Substitutions in a nanobody against a GNAT acetyltransferase

The target is a GNAT-family acetyltransferase from Bacteroidota: MSGVIIRKAVQEDCAPMLELIKELAEYEKALHEVTLTLDEFIEDGFGKSPVWGAFVAELNNEIVGISLYYDRFSTWKGRRLYLEDLVVTEKMRGKQIGKLLFEATLDYGKSNQYSGMVFRY

The starting nanobody, numbered sequentially along its chain: QVKLEESGGGLVQAGGSLRLSCAASGRTFSINYNGWFRQTPGKERELVAAIRTENGRTHYADSVKGRFTISRDNAKSTVYLQMNSLKPEDTAVYYCAALDLNEMKIYWGPGTQVTVSS

Computed backbone of the complex, before any changes:
Amino acid sequence: MSGVIIRKAVQEDCAPMLELIKELAEYEKALHEVTLTLDEFIEDGFGKSPVWGAFVAELNNEIVGISLYYDRFSTWKGRRLYLEDLVVTEKMRGKQIGKLLFEATLDYGKSNQYSGMVFRY
Amino acid sequence: QVKLEESGGGLVQAGGSLRLSCAASGRTFSINYNGWFRQTPGKERELVAAIRTENGRTHYADSVKGRFTISRDNAKSTVYLQMNSLKPEDTAVYYCAALDLNEMKIYWGPGTQVTVSS
Repeated sequence: MSGVIIRKAVQEDCAPMLELIKELAEYEKALHEVTLTLDEFIEDGFGKSPVWGAFVAELNNEIVGISLYYDRFSTWKGRRLYLEDLVVTEKMRGKQIGKLLFEATLDYGKSNQYSGMVFRY
Repeated sequence: QVKLEESGGGLVQAGGSLRLSCAASGRTFSINYNGWFRQTPGKERELVAAIRTENGRTHYADSVKGRFTISRDNAKSTVYLQMNSLKPEDTAVYYCAALDLNEMKIYWGPGTQVTVSS
């Protein structure tokens, strides 16, 4: 099947995911604030106590976008899905990839009984 | 560029209703979703409701489902949030958002205060 595949991230995706995170940070003129190493990123997503999850957009075996999230707990409202990063590589913009990632994340939150979604401001 | 202006906030008693409006101007044809978010001091912005501009598909936070309704008037480029059966926990600043998910841009309005008294 040709076209974009939206799927859950696996450990092998971490290196290209981190490059996309740096691409966003560079666009925002904040690359110096990305101090997370690849080893830390892998441990935090796929180690003994994972703290983040993600969807990736794959096209021709290349990761071209991500939607990265983690759990946010509210003592009044319960488990909330916090959207940390929604990124599509510049050359692949205008192709509905961001919409597909966003929709997958919304559907994930609904299907996994999150009480709501919160965004980084 | 997209500019958003909210209106309709205010003080209301529990059990009451309010209707928020968000007028959009500028390059609105590129917007994939419109949404309403809310925020209390020291907390993140919570997605309250979203509507897909192409087909009107909606999404709601569990805490507001059945009480709030998002809608869009395509001719006026205006998004509404009808809030019924309001509760004190609905008290927050409500932000209109326009999401251009092809260019990966989110536009925010300045926000409008909703206060629900018991």

Every structure and binding effect described here is computed, not measured.

1. We begin in the nanobody's CDR1 with tyrosine 33 to isoleucine, which is predicted to be deleterious. Tyr33 rests against the target's helical residues Phe102 and Glu103 and hydrogen bonds to the latter. The variant cannot be placed reliably, but isoleucine has neither ring nor hydroxyl, so it probably gives up both packing and the bond.

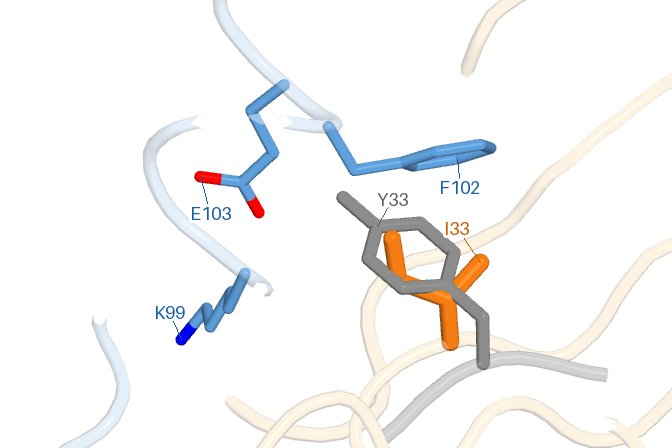
Tyrosine 33 to isoleucine, with the old side chain gray, the new one orange, and target Lys99, Phe102 and Glu103 blue. Throughout, dashed lines are the polar contacts of just the one model drawn; the text goes by what most predictions agree on, which may be fewer bonds.

2. Two CDR3 substitutions come together, asparagine 102 to aspartate and methionine 104 to arginine, and the prediction is strongly deleterious. Asn102 hydrogen bonds to the target backbone at Gly94 and Gln96, while Met104 lies against target Leu86, Val88 and Gly98. With two new charges and no trustworthy model of the complex, this variant alone cannot assign the blame.

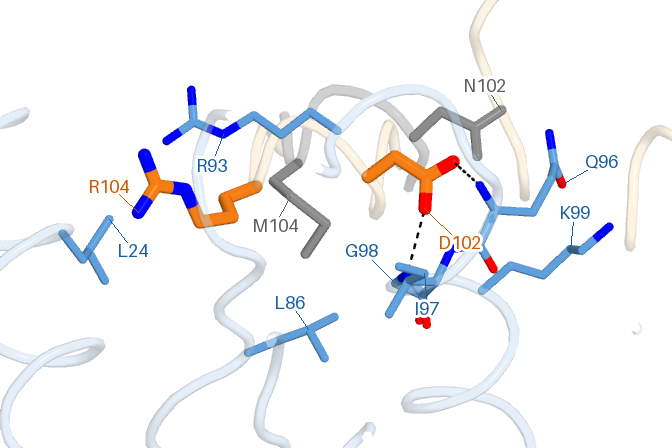
Asparagine 102 to aspartate and methionine 104 to arginine, near target Leu24, Leu86, Arg93 and Gln96.

3. Histidine 59 to tyrosine in CDR2, paired with leucine 101 to serine in CDR3, is predicted to be highly deleterious. His59 touches target Leu106, and Leu101 covers target Gly98, Lys99 and Phe102. No dependable binding mode emerges. A small polar serine may leave that helix surface uncovered, although the bulkier tyrosine could also contribute.

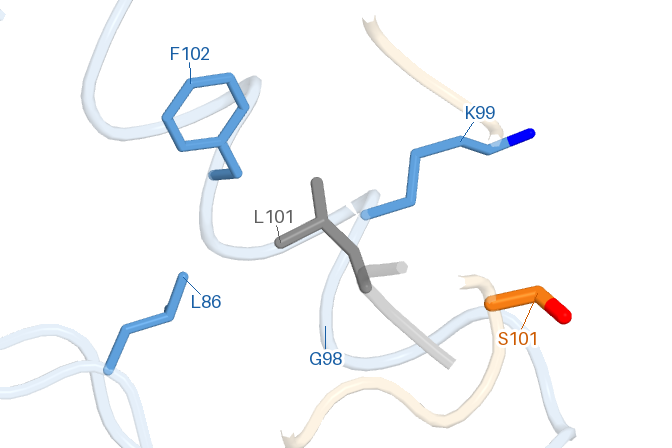
Leucine 101 to serine, overlaid on the earlier design's pose, with target Leu86, Gly98, Lys99 and Phe102.

4. Now we take asparagine 102 to aspartate alone, and the predicted effect is deleterious. A neutral amide beside target Gly94 and Gln96 becomes a carboxylate of nearly the same shape. The variant's placement is uncertain, so the contacts do not explain the loss.

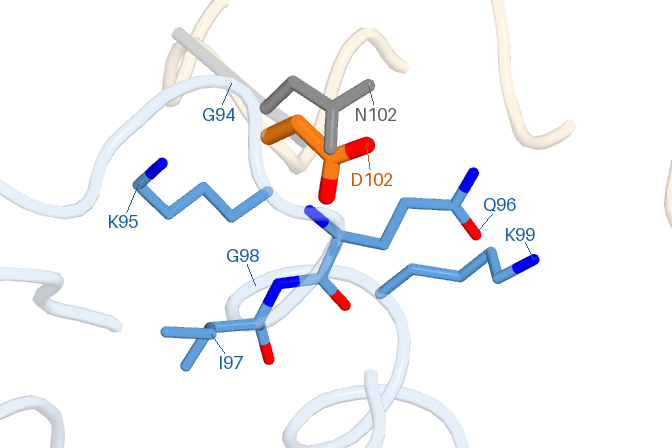
Asparagine 102 to aspartate beside the target stretch from Gly94 to Lys99.

5. Methionine 104 to arginine, on its own, is predicted to be strongly deleterious. The complex is not modelled with confidence, but the likely difficulty is bringing a charge to the target's hydrophobic Leu86 and Val88, where methionine sits. This substitution is enough to produce a large loss like that of variant 2.

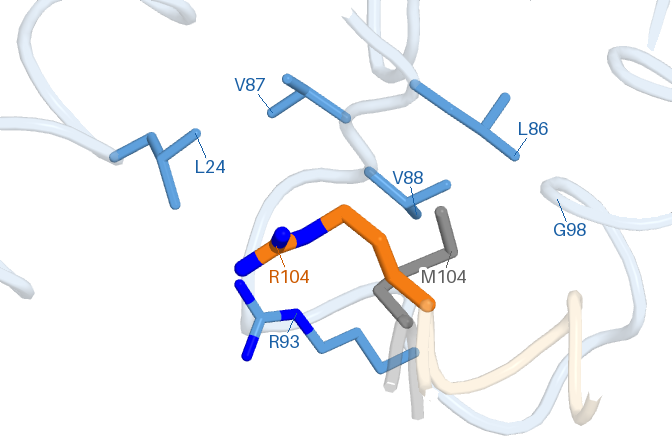
Methionine 104 to arginine among target Leu24, Leu86, Val87, Val88, Arg93 and Gly98.

6. The next variant combines tyrosine 33 to leucine with leucine 101 to phenylalanine, and is predicted to be deleterious. Both original residues touch target Phe102, and the new contacts cannot be determined. Since both replacements are hydrophobic, shape or the missing hydroxyl may matter, though we cannot separate the two substitutions. The starting design remains the current lead.

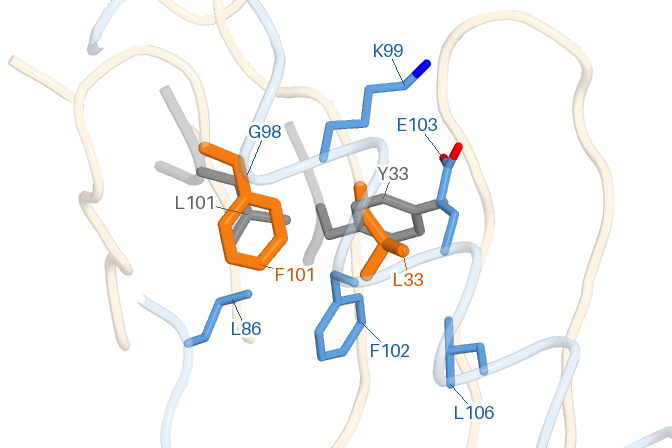
Tyrosine 33 to leucine and leucine 101 to phenylalanine, with target Leu86, Phe102, Glu103 and Leu106.

7. In CDR2, arginine 52 to alanine is predicted to be beneficial. Arg52 forms a salt bridge with target Glu103 but also lies near the positive target Lys99. Alanine makes no lasting contact, and the nanobody's Asn32 gains a hydrogen bond to target Gln96. Relief of repulsion, perhaps helped by that bond, seems to outweigh the lost bridge. This variant becomes the current lead.

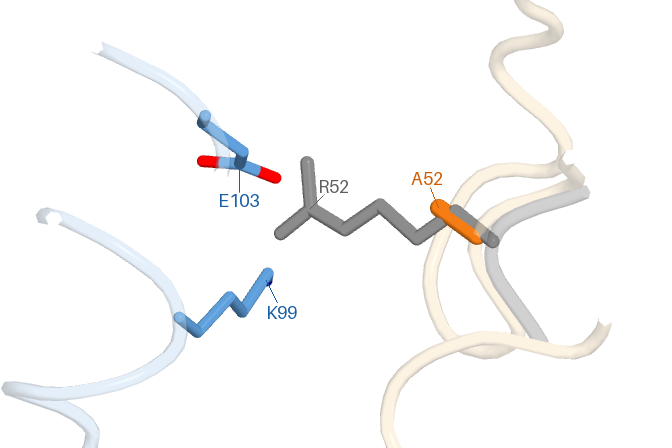
Arginine 52 to alanine, with target Lys99 and Glu103.

8. For arginine 57 to asparagine, also in CDR2, the prediction is neutral. The salt bridge to target Asp107 disappears, and asparagine finds no regular partner. The bridge apparently adds little, as often happens when water competes well for the charges. The current lead keeps Arg57.

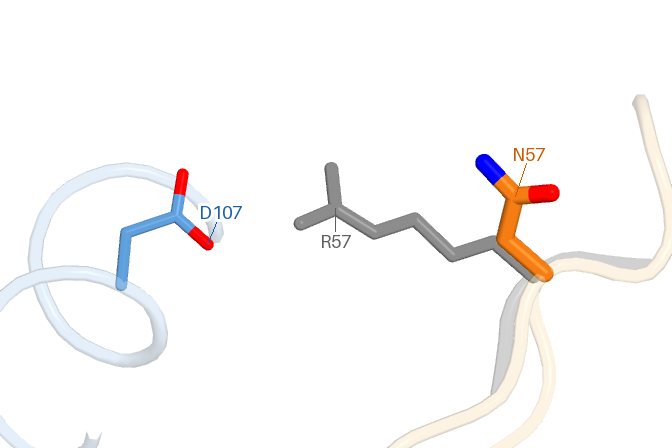
Arginine 57 to asparagine, with target Asp107.

9. Leucine 101 to isoleucine has a strongly deleterious predicted effect. Leucine fits against the target helix around Gly98 and Phe102, whereas the variant has no reliable docked arrangement. The two side chains are equal in size and similarly hydrophobic, which points to shape: isoleucine branches nearer the backbone and may not reach the same surface.

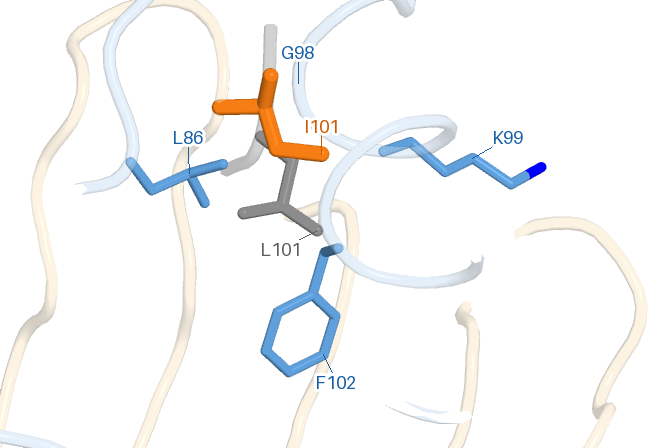
Leucine 101 to isoleucine, facing target Leu86, Gly98, Lys99 and Phe102.

10. Together, tyrosine 33 to lysine and asparagine 102 to glutamate are predicted to be highly deleterious. In the current lead, Tyr33 contacts target Lys99, Phe102 and Glu103, and Asn102 meets the target loop at Gly94 and Gln96. Lysine might be repelled by Lys99, or glutamate might be too long for the loop. Without a credible complex, both remain conjecture.

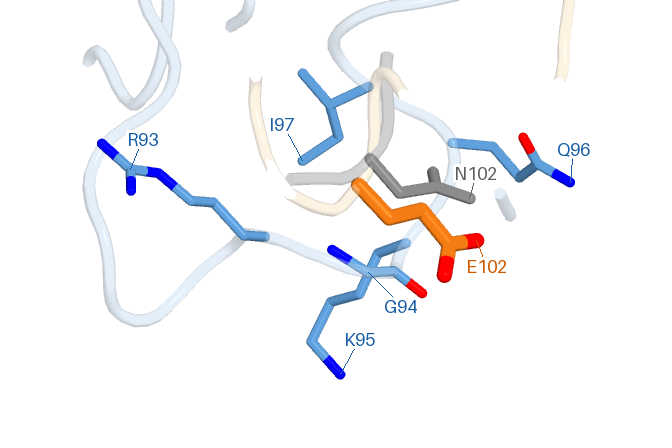
Asparagine 102 to glutamate, overlaid on the earlier design's pose, with target Arg93 through Ile97.

11. Asparagine 102 to serine is predicted to be neutral. Serine keeps the main-chain hydrogen bond to target Gly94 and still bonds to target Gln96, suggesting that a small polar residue can stand in here. Elsewhere, the framework's Glu46 loses its salt bridge with target Arg80. The substitution is not carried forward.

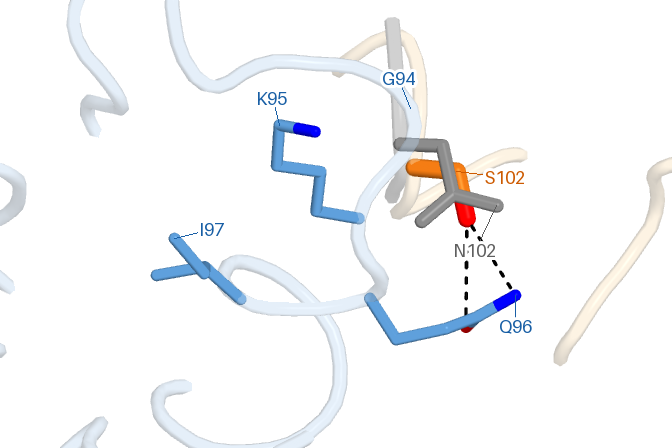
Asparagine 102 to serine, alongside target Gly94, Lys95, Gln96 and Ile97.

12. With tyrosine 33 to serine, the prediction is strongly deleterious. Serine retains a hydroxyl but is probably too short to reach target Glu103 or cover target Lys99 and Phe102. The variant's position is unresolved, so this explanation rests on the tyrosine's contacts.

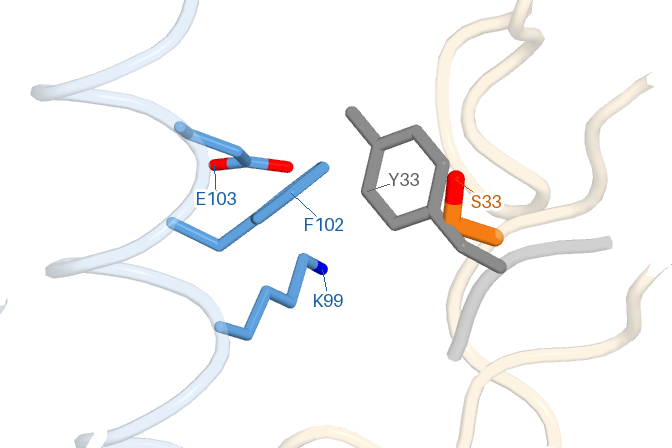
Tyrosine 33 to serine, with target Lys99, Phe102 and Glu103.

13. Glutamate 54 to aspartate in CDR2 comes with asparagine 102 to aspartate, and the pair is predicted to be beneficial. Asp54 keeps the salt bridge to target Lys99 and now also lies against it. Asp102 touches target Arg93 and hydrogen bonds to the backbone of target Gly94, Lys95, Gln96 and Gly98. Here a loop enters a helix, an arrangement whose free backbone NH groups often suit a carboxylate. Meanwhile, the nanobody's Met104 shifts from target Val88 and Gly98 to Leu24 and Val87, and its Arg45 loses a main-chain bond to target Phe119. Because Asp102 is deleterious in variant 4, its value may depend on Ala52 or Asp54, and neither new substitution earns sole credit. Both enter the current lead.

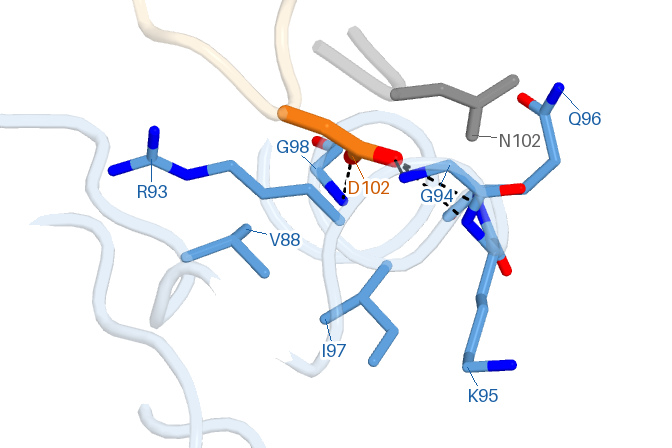
Asparagine 102 to aspartate, with target Val88 and Arg93 through Gly98.

14. Tyrosine 33 to valine is predicted to be severely deleterious. Valine still touches target Phe102, but loses target Lys99 and Glu103, including the hydrogen bond. A new salt bridge between the nanobody's own Glu103 and target Arg93 does not make up the difference. Like the earlier replacements, this suggests that the site needs tyrosine's long ring and polar tip.

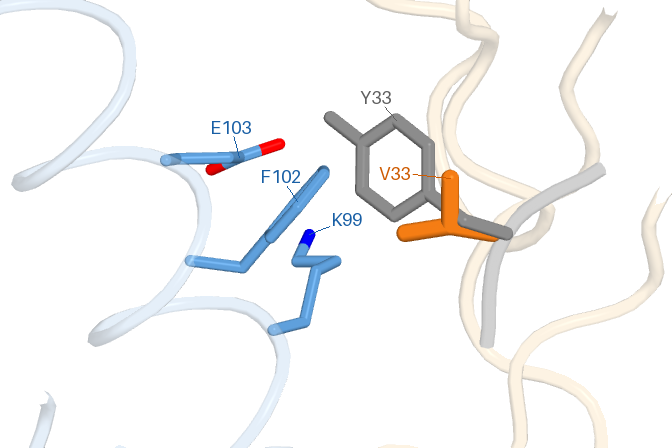
Tyrosine 33 to valine, with target Lys99, Phe102 and Glu103.

15. In the nanobody's CDR3, glutamate 103 to asparagine is predicted to be beneficial. Glutamate leans on target Arg93, whereas asparagine only grazes it, so the contacts offer no clear explanation. Removing a negative charge next to the nanobody's Asp102 might help the loop settle. Asn103 joins the current lead.

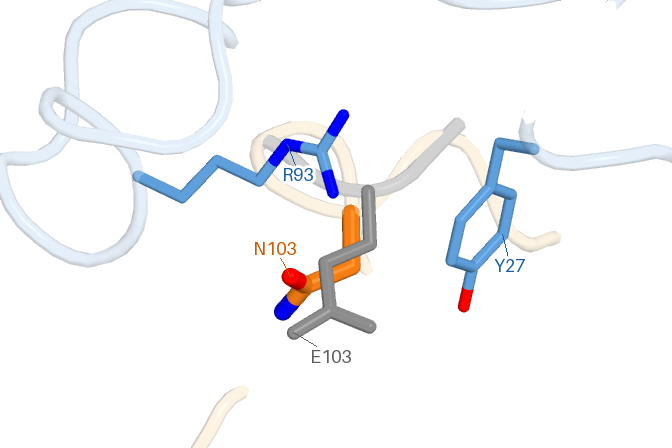
Nanobody glutamate 103 to asparagine, with target Tyr27 and Arg93.

16. For aspartate 102 to methionine, the predicted result is deleterious. In the current lead, Asp102 hydrogen bonds along the target backbone from Gly94 to Gly98. Methionine still touches Gly94 and Gln96, but its only hydrogen bond runs from its main chain to Gly94. Contacts also come and go elsewhere, yet losing that polar network is the likeliest cause. Asp102 stays.

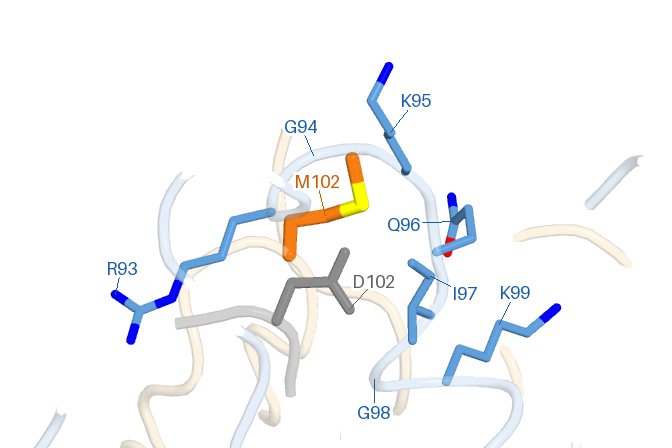
Aspartate 102 to methionine beside target Arg93 through Lys99.

17. Isoleucine 106 to methionine, in CDR3, is predicted to be neutral. Either side chain sits against target Phe119, so this position seems to allow some variation in hydrophobic shape. New contacts from nanobody Leu101 to target Lys99 and from nanobody Trp108 to target Tyr121 bring no clear gain, and Ile106 is retained.

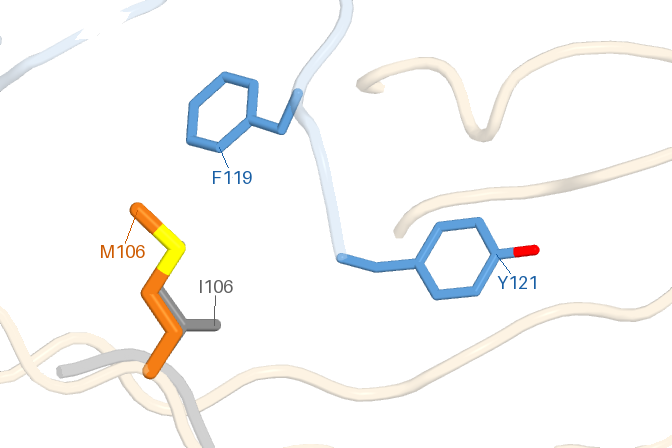
Isoleucine 106 to methionine, with target Phe119 and Tyr121.

The best design overall is variant 15, which carries arginine 52 to alanine, glutamate 54 to aspartate, asparagine 102 to aspartate and glutamate 103 to asparagine. It is predicted to be far better than the start, with moderate confidence in the modelled interface.

Its sequence is: QVKLEESGGGLVQAGGSLRLSCAASGRTFSINYNGWFRQTPGKERELVAAIATDNGRTHYADSVKGRFTISRDNAKSTVYLQMNSLKPEDTAVYYCAALDLDNMKIYWGPGTQVTVSS

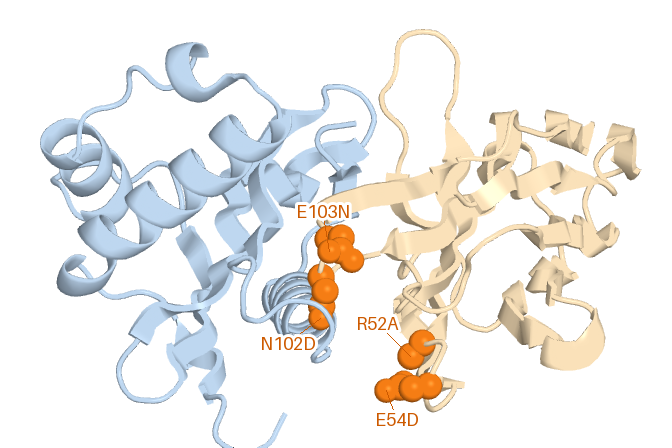
The final complex, with the target pale blue, the nanobody pale orange, and side chains that differ from the start as orange spheres.

So what does this target want? Around its Phe102, the predictions favor tyrosine at nanobody position 33 and leucine at 101. They favor methionine over arginine at 104, facing the hydrophobic patch around target Leu24 and Val87. For the target backbone from Gly94 to Gly98, they favor a short hydrogen-bonding side chain at 102: asparagine or serine, or aspartate in the company of Ala52 and Asp54. Near target Lys99, the preferred nanobody has a small neutral residue at 52 and an acid at 54, and near target Arg93 it has asparagine at 103.

The framework also takes part, with Glu44 and Glu46 meeting the target's basic residues and Phe37 touching its Phe119, though no variant tests these positions. Nanobody positions 57 and 106 tolerate the substitutions tried. The predictions argue against a small or aliphatic residue at 33, isoleucine at 101, a long side chain at 102, and arginine at 52 or 104.